# Mutating a minibinder against an Mrr-like N-terminal domain

A phenylalanine jutted from a loop at this binding site, with small helical residues and several charged side chains around it. It belonged to a restriction system protein Mrr-like N-terminal domain-containing protein from Verrucomicrobiota, the target of a 79-residue helical minibinder. Every structure and binding effect described here was predicted by computation, not measured.

Target sequence: MTTLHIDSLVALGAAGDFGLPLDTLLADLRRGRHRSLAQPQCEKALRDLADRSLAAPYESELGVARWRITARGRSALAEEGVG

Starting binder: SARVRRQVKKTLKEIKKAAKRAESEEQVREIKEFLKKLIAAYRKHGGDDAEIYKEMARLMKELDEKLAELRRREEAERQ

Structure prediction before any mutation:
């Protein structure tokens, strides 16, 4: 996993099963070490994680797609030594 | 933590905005369900910020008031 994938899973993990919409995740990553991150790059990282079953999208009651970490994603963070 | 507090506060603002835009009882009920899930998630992960819980409670009350308002409007329009 790249640092972008790891940081995305950490941010999603902090939100638990509730998850985050894309714009919140993007802002959170830009606040950290991904200050120049563009939205398409963030979307690609999420698709990569979904392809590996580490994160998943879902439609919230507000009608806005959210992303959440899976159990497999939490295991992947543990293997990277990220708490 | 600071990250969790920022995420929850932003989500509360989104819920408040959605409540203002809601035009039907169904929309308000869905927003209430989402707020209930947010409260449960915050509590499950050890959330202890009293001001956040106060804001959640105020927003739940606002949603209940909005629901009652929309019920009155929909009843009046069916007359």
């Amino acid at each position: 996993m790249t640092t972008l994938h790891i940081d995305s899973l950490v941010a999603l993990g902090a939100a638990g099963d509730f998850g985050l919409p894309l714009d919140t995740l993007l802002a959170d990553l830009r606040r950290g070490r991904h200050r120049s991150l563009a939205q398409p790059q963030c979307e690609k990282a999420l698709r990569d994680l979904a392809d590996r079953s580490l994160a998943a999208p879902y439609e919230s009651e507000l009608g806005v797609a959210r992303w959440r970490i899976t159990a497999r994603g939490r295991s992947a963070l543990a293997e990277e030594g990220v708490g | 933590s600071a990250r969790v507090r920022r995420q929850v506060k932003k989500t509360l603002k989104e819920i408040k905005k959605a409540a203002k835009r809601a035009e039907s009882e169904e929309q308000v009920r869905e927003i209430k369900e989402f707020l209930k899930k947010l409260i449960a998630a915050y509590r499950k992960h050890g959330g202890d910020d009293a001001e956040i819980y106060k804001e959640m409670a105020r927003l739940m009350k606002e949603l209940d008031e909005k629901l009652a308002e929309l019920r009155r409007r929909e009843e009046a329009e069916r007359q």

The binder's first helix lay along the target's Ala11, Asp23, Thr24 and Asp28. Its second faced that phenylalanine, Phe18, and the stretch from Ser60 to Arg66. Each step made one binder mutation in the best design so far and was compared with that design.

## Step 1: Gln7→Gly

Gln7→Gly was predicted to destabilize the complex. In the first helix, Gln7 had rested against the target's Leu20, and without its side chain the binder could not be placed reliably. That contact may have mattered in the starting interface, so glutamine stayed.

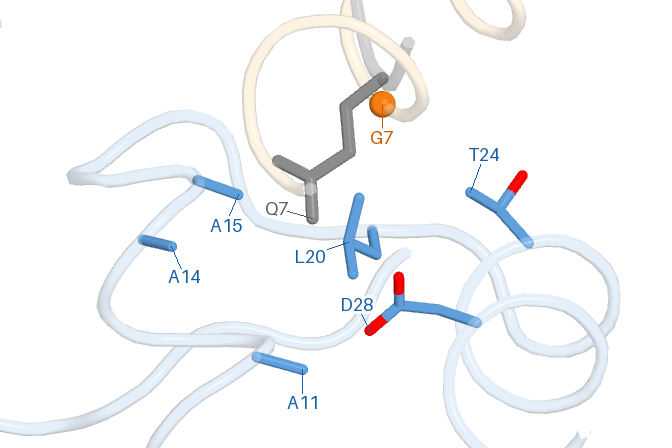
Gln7→Gly near the target's Leu20, Thr24 and Asp28, with the old side chain gray, the new one orange and target residues blue. Dashes in these pictures mark polar contacts in a single prediction; the description keeps to bonds found in a majority of the models.

## Step 2: Arg3→Glu

Predicted affinity fell with Arg3→Glu. Near the start of the first helix, Arg3 had touched the target's Ala11 and formed a salt bridge with Asp28. Glutamate left the binding mode uncertain, plausibly because it was shorter and brought negative charge toward an aspartate.

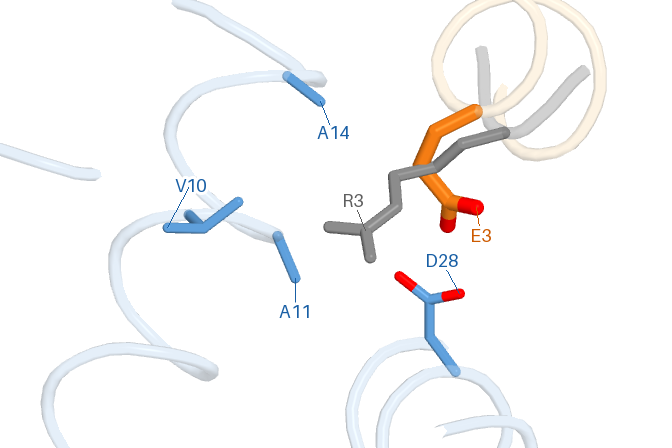
Arg3→Glu overlaid on the earlier pose, near the target's Ala11 and Asp28.

## Step 3: Arg6→Met

Arg6→Met was expected to hurt. One turn further along, Arg6 had leaned on the target's Arg31 despite their matching charges. Methionine removed that apparent repulsion, yet no dependable arrangement emerged, a result the contacts did not explain.

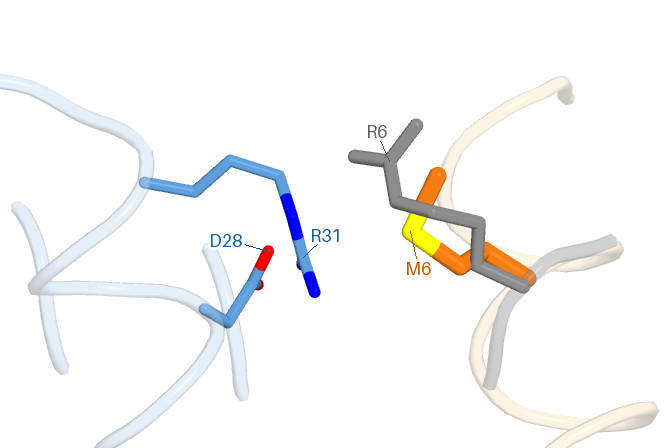
Arg6→Met overlaid on the earlier pose, beside the target's Asp28 and Arg31.

## Step 4: His45→Lys

The predicted effect of His45→Lys was positive, and lysine was carried forward. In the second helix, histidine had only grazed the target's Gly16, whereas lysine hydrogen-bonded to the backbone of Gly13. Its long, flexible side chain probably suited reaching a backbone carbonyl. Elsewhere, the binder's Glu14 and Ala18 met the target's Leu62, and Glu14 no longer sat close to the target's like-charged Asp23.

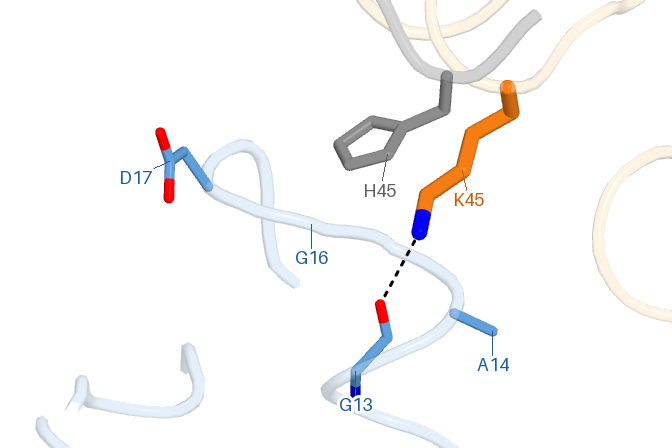
His45→Lys among the target's Gly13, Ala14, Gly16 and Asp17.

## Step 5: Phe34→Leu

With Phe34→Leu, the design was predicted to bind much worse. From the second helix, Phe34 had contacted the target's Phe18, Ser60, Glu61, Leu62 and Arg66. Leucine gave no trustworthy placement, suggesting that a smaller hydrophobic group could not span the surface the flat ring had covered.

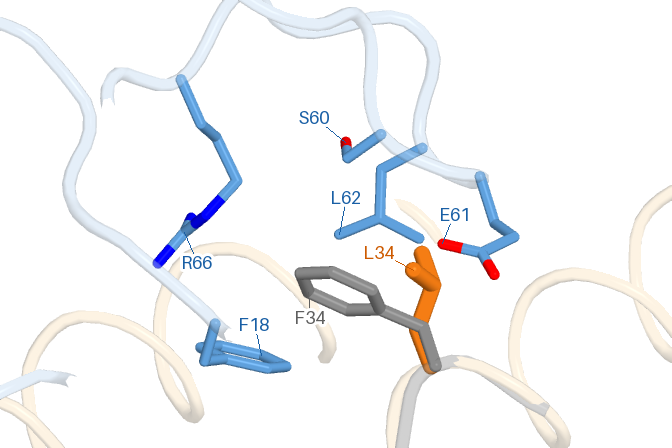
Phe34→Leu overlaid on the earlier pose, with the target's Phe18, Ser60, Glu61, Leu62 and Arg66.

## Step 6: Thr11→Asp

Thr11→Asp was predicted to stabilize the complex and joined the best design so far. This first-helix position exchanged a contact with the target's Phe18 for a salt bridge with Arg66, a natural partner for a carboxylate.

The binder's Glu14 gave up its own bridge to Arg66, and both it and Ala18 drew back from Leu62. Meanwhile, the binder's Gln7 and Ala41 picked up contacts with the target's Thr24 and Phe18, respectively.

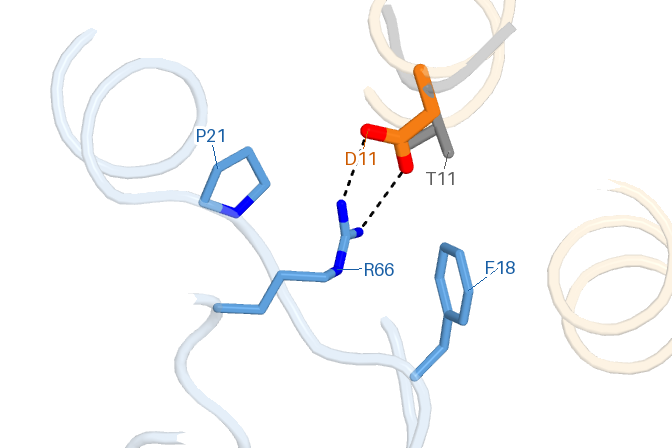
Thr11→Asp near the target's Phe18, Pro21 and Arg66.

## Step 7: Arg3→Lys

Arg3→Lys made predicted affinity fall sharply. In this design, Arg3 had lain against the target's Ala11 and Ala14. Lysine preserved the charge but left the binder's position unresolved. Taken with the glutamate result, this suggested that arginine's reach and flat guanidinium group mattered beyond charge alone.

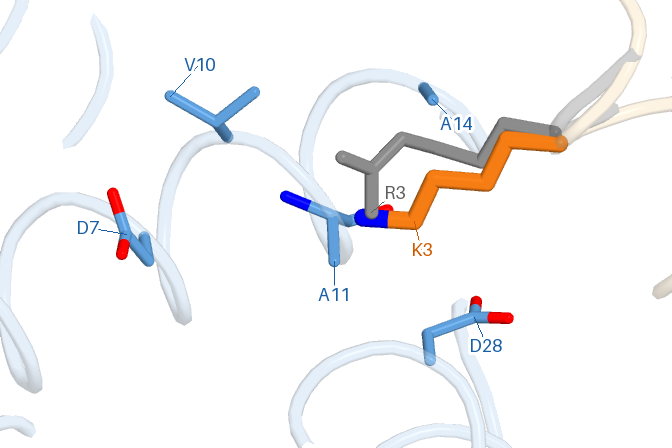
Arg3→Lys overlaid on the earlier pose, near the target's Ala11, Ala14 and Asp28.

## Step 8: Asp11→Tyr

Asp11→Tyr had a strongly negative predicted effect. Tyrosine could not replace the salt bridge to the target's Arg66, and no convincing complex formed in the model. Its ring may also have been too large for a spot that had accommodated threonine and aspartate.

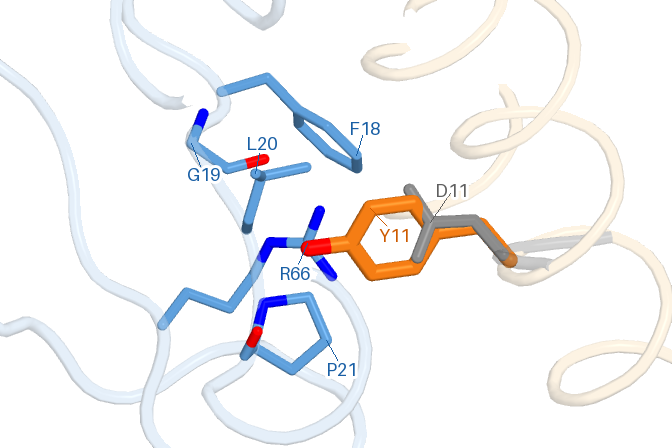
Asp11→Tyr overlaid on the earlier pose, near the target's Phe18, Pro21 and Arg66.

## Step 9: Ala18→Gly

Ala18→Gly was expected to hurt considerably. The binder's Ala18 had only brushed the target's Leu62, so lost contact hardly accounted for the uncertain docking that followed. Glycine may have loosened this part of the first helix.

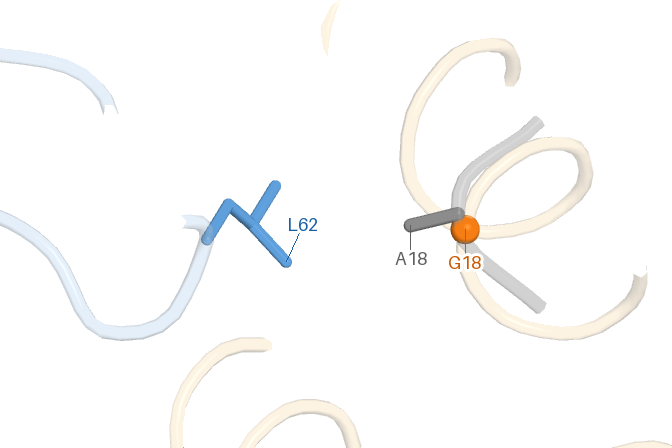
Ala18→Gly overlaid on the earlier pose, beside the target's Leu62.

## Step 10: Phe34→Val

Phe34→Val was predicted to destabilize the complex severely. The ring had been touching the target's Phe18, Ser60, Leu62 and Arg66, and valine, like leucine, yielded no reliable binding mode. Both results pointed to a need for a broad side chain here.

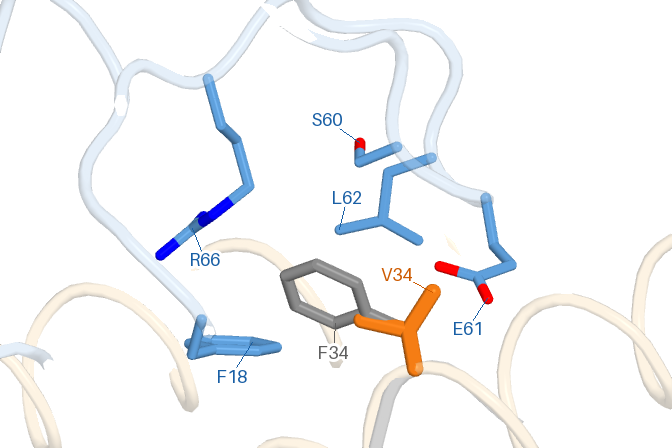
Phe34→Val overlaid on the earlier pose, with the target's Phe18, Ser60, Leu62 and Arg66.

## Step 11: Gln7→Glu

Predicted affinity fell steeply after Gln7→Glu. By now, Gln7 had been contacting the target's Leu20 and Thr24 and hydrogen-bonding to Asp28 and the backbone of Ala11. Glutamate left the complex poorly defined. Although similar in shape, it could not donate hydrogen bonds, and its charge probably repelled Asp28.

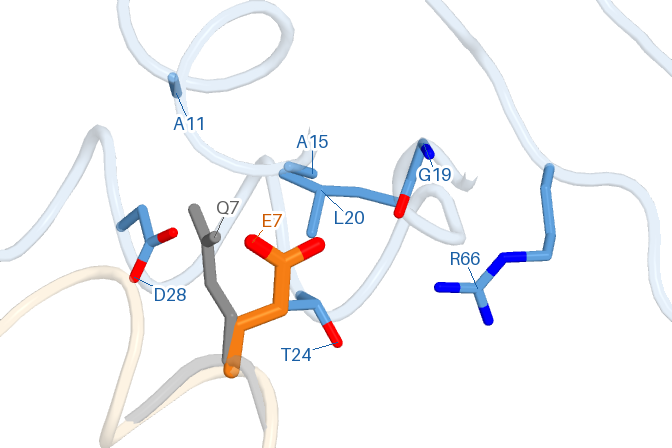
Gln7→Glu overlaid on the earlier pose, near the target's Ala11, Leu20, Thr24 and Asp28.

## Step 12: Lys45→His

The reversal Lys45→His was predicted to bind far worse. Lysine had hydrogen-bonded to the target's Gly13 backbone and rested on Ala14, while histidine produced no clear placement. This agreed with step 4 and supported the value of lysine's reach.

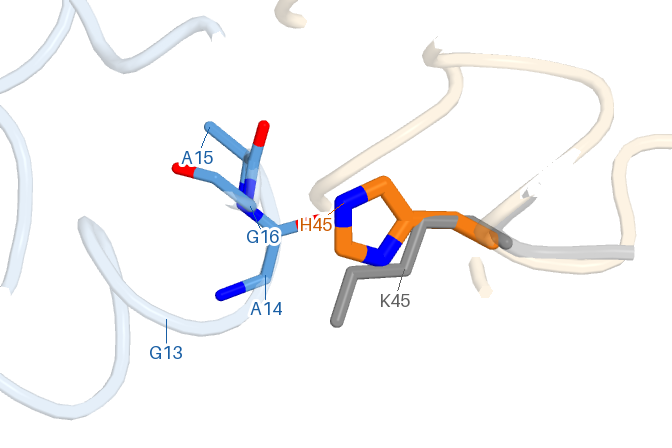
Lys45→His overlaid on the earlier pose, by the target's Gly13, Ala14 and Gly16.

## Step 13: Leu38→Phe

For Leu38→Phe, the predicted effect was large and negative. One turn beyond Phe34, Leu38 had nestled against the target's Phe18. With another ring there, the binder's orientation became doubtful, perhaps because the extra bulk crowded the space around Phe18.

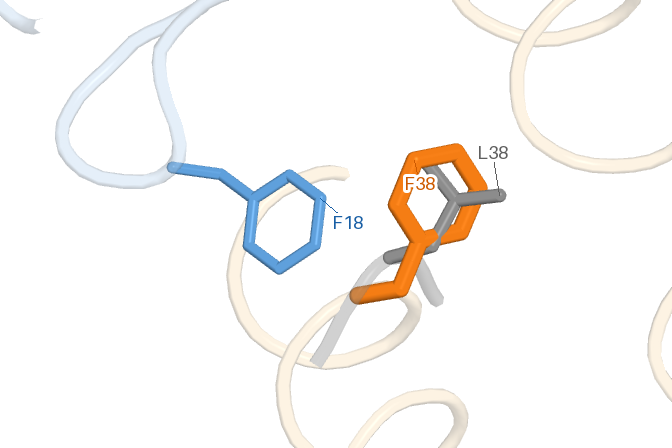
Leu38→Phe beside the target's Phe18.

## Step 14: Glu30→Lys

Glu30→Lys was expected to help, and it was kept. Early in the second helix, glutamate had made only glancing contact with the target's Glu61, whereas lysine settled against it. No salt bridge appeared, but a positive side chain likely suited this acidic neighbor better.

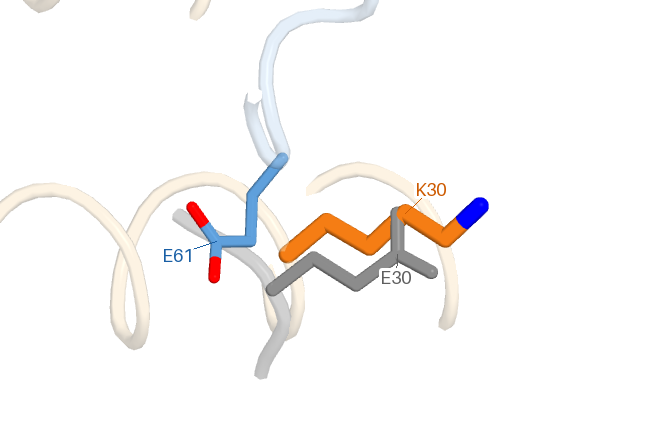
Glu30→Lys beside the target's Glu61.

## Step 15: Gln7→Gly

In this background, Gln7→Gly raised predicted affinity and was carried forward. Glutamine's contacts with the target's Leu20 and Thr24 and its hydrogen bond to Asp28 gave way to a faint touch on Thr24. However, the binder's Arg3 gained contact with Asp28, and Arg6 formed a salt bridge to it.

Removing the side chain may have opened Asp28 to the arginines. The same mutation had been expected to hurt in step 1, so its value apparently depended on the three mutations adopted since.

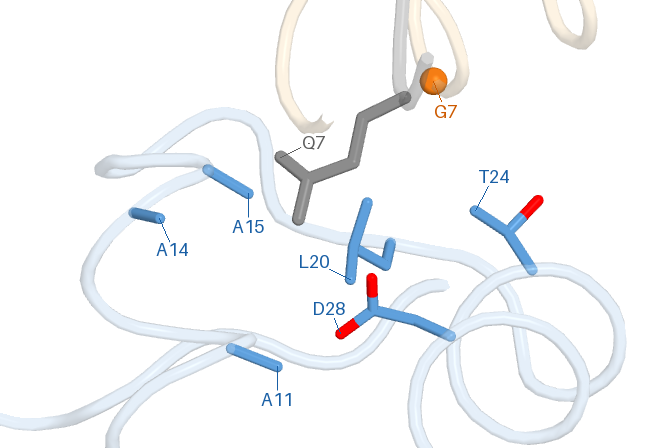
Gln7→Gly near the target's Leu20, Thr24 and Asp28.

## Step 16: Ile31→Met

Ile31→Met was predicted to bind much worse. In the second helix, Ile31 had pressed against the target's Leu62, and methionine gave no credible docking. A compact, branched side chain may have fitted there better than a long, flexible one.

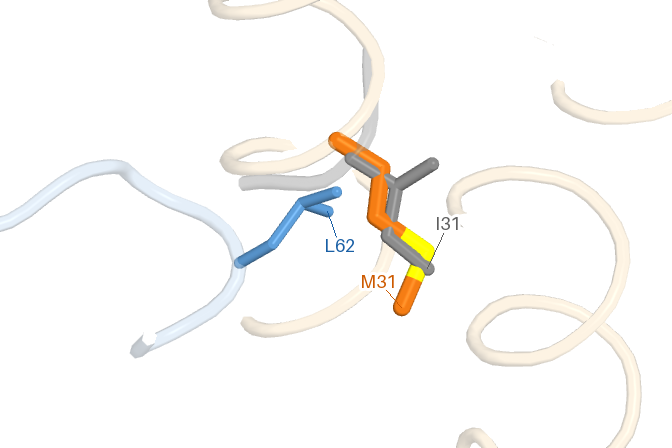
Ile31→Met overlaid on the earlier pose, beside the target's Leu62.

## The final design

The best design overall combined Gln7→Gly/Thr11→Asp/Glu30→Lys/His45→Lys. It was predicted to bind far better than the starting binder, with a confidently modelled interface.

Final binder: SARVRRGVKKDLKEIKKAAKRAESEEQVRKIKEFLKKLIAAYRKKGGDDAEIYKEMARLMKELDEKLAELRRREEAERQ

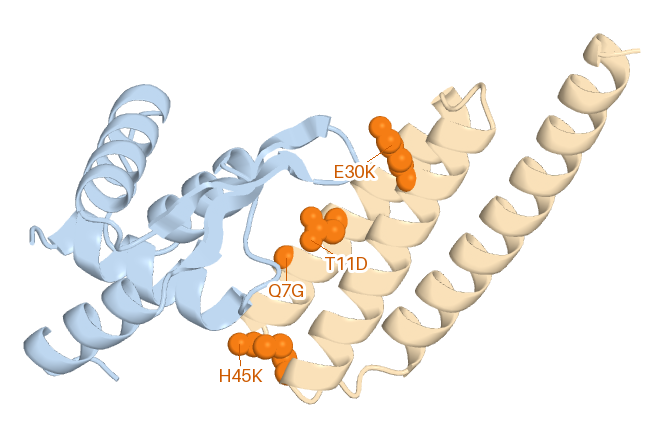
The final complex, with the target pale blue, the binder pale orange and side chains that differ from the start as orange spheres.

## What this target wants from a binder

The predictions favored a hydrophobic center, with the binder's Phe34, Leu38 and Ala41 around the target's Phe18 and its Ile31 against Leu62. Position 34 preferred a broad ring, and positions 31 and 38 preferred branched aliphatic side chains.

Around that center, they favored complementary charges. The binder's Arg3 and Arg6 paired with the target's Asp28, Lys10 with Asp23, and Asp11 with Arg66, while Lys30 and Lys37 flanked Glu61. Lys45 reached the target's backbone, at Ala14 in the final model. Glycine at position 7 was favored only once the other mutations were present.

The changes to avoid, by these predictions, were acids near the target's Asp28, replacing either arginine that faced it, shrinking Phe34, bulky rings at binder positions 11 or 38, methionine at 31, glycine at 18 and histidine at 45.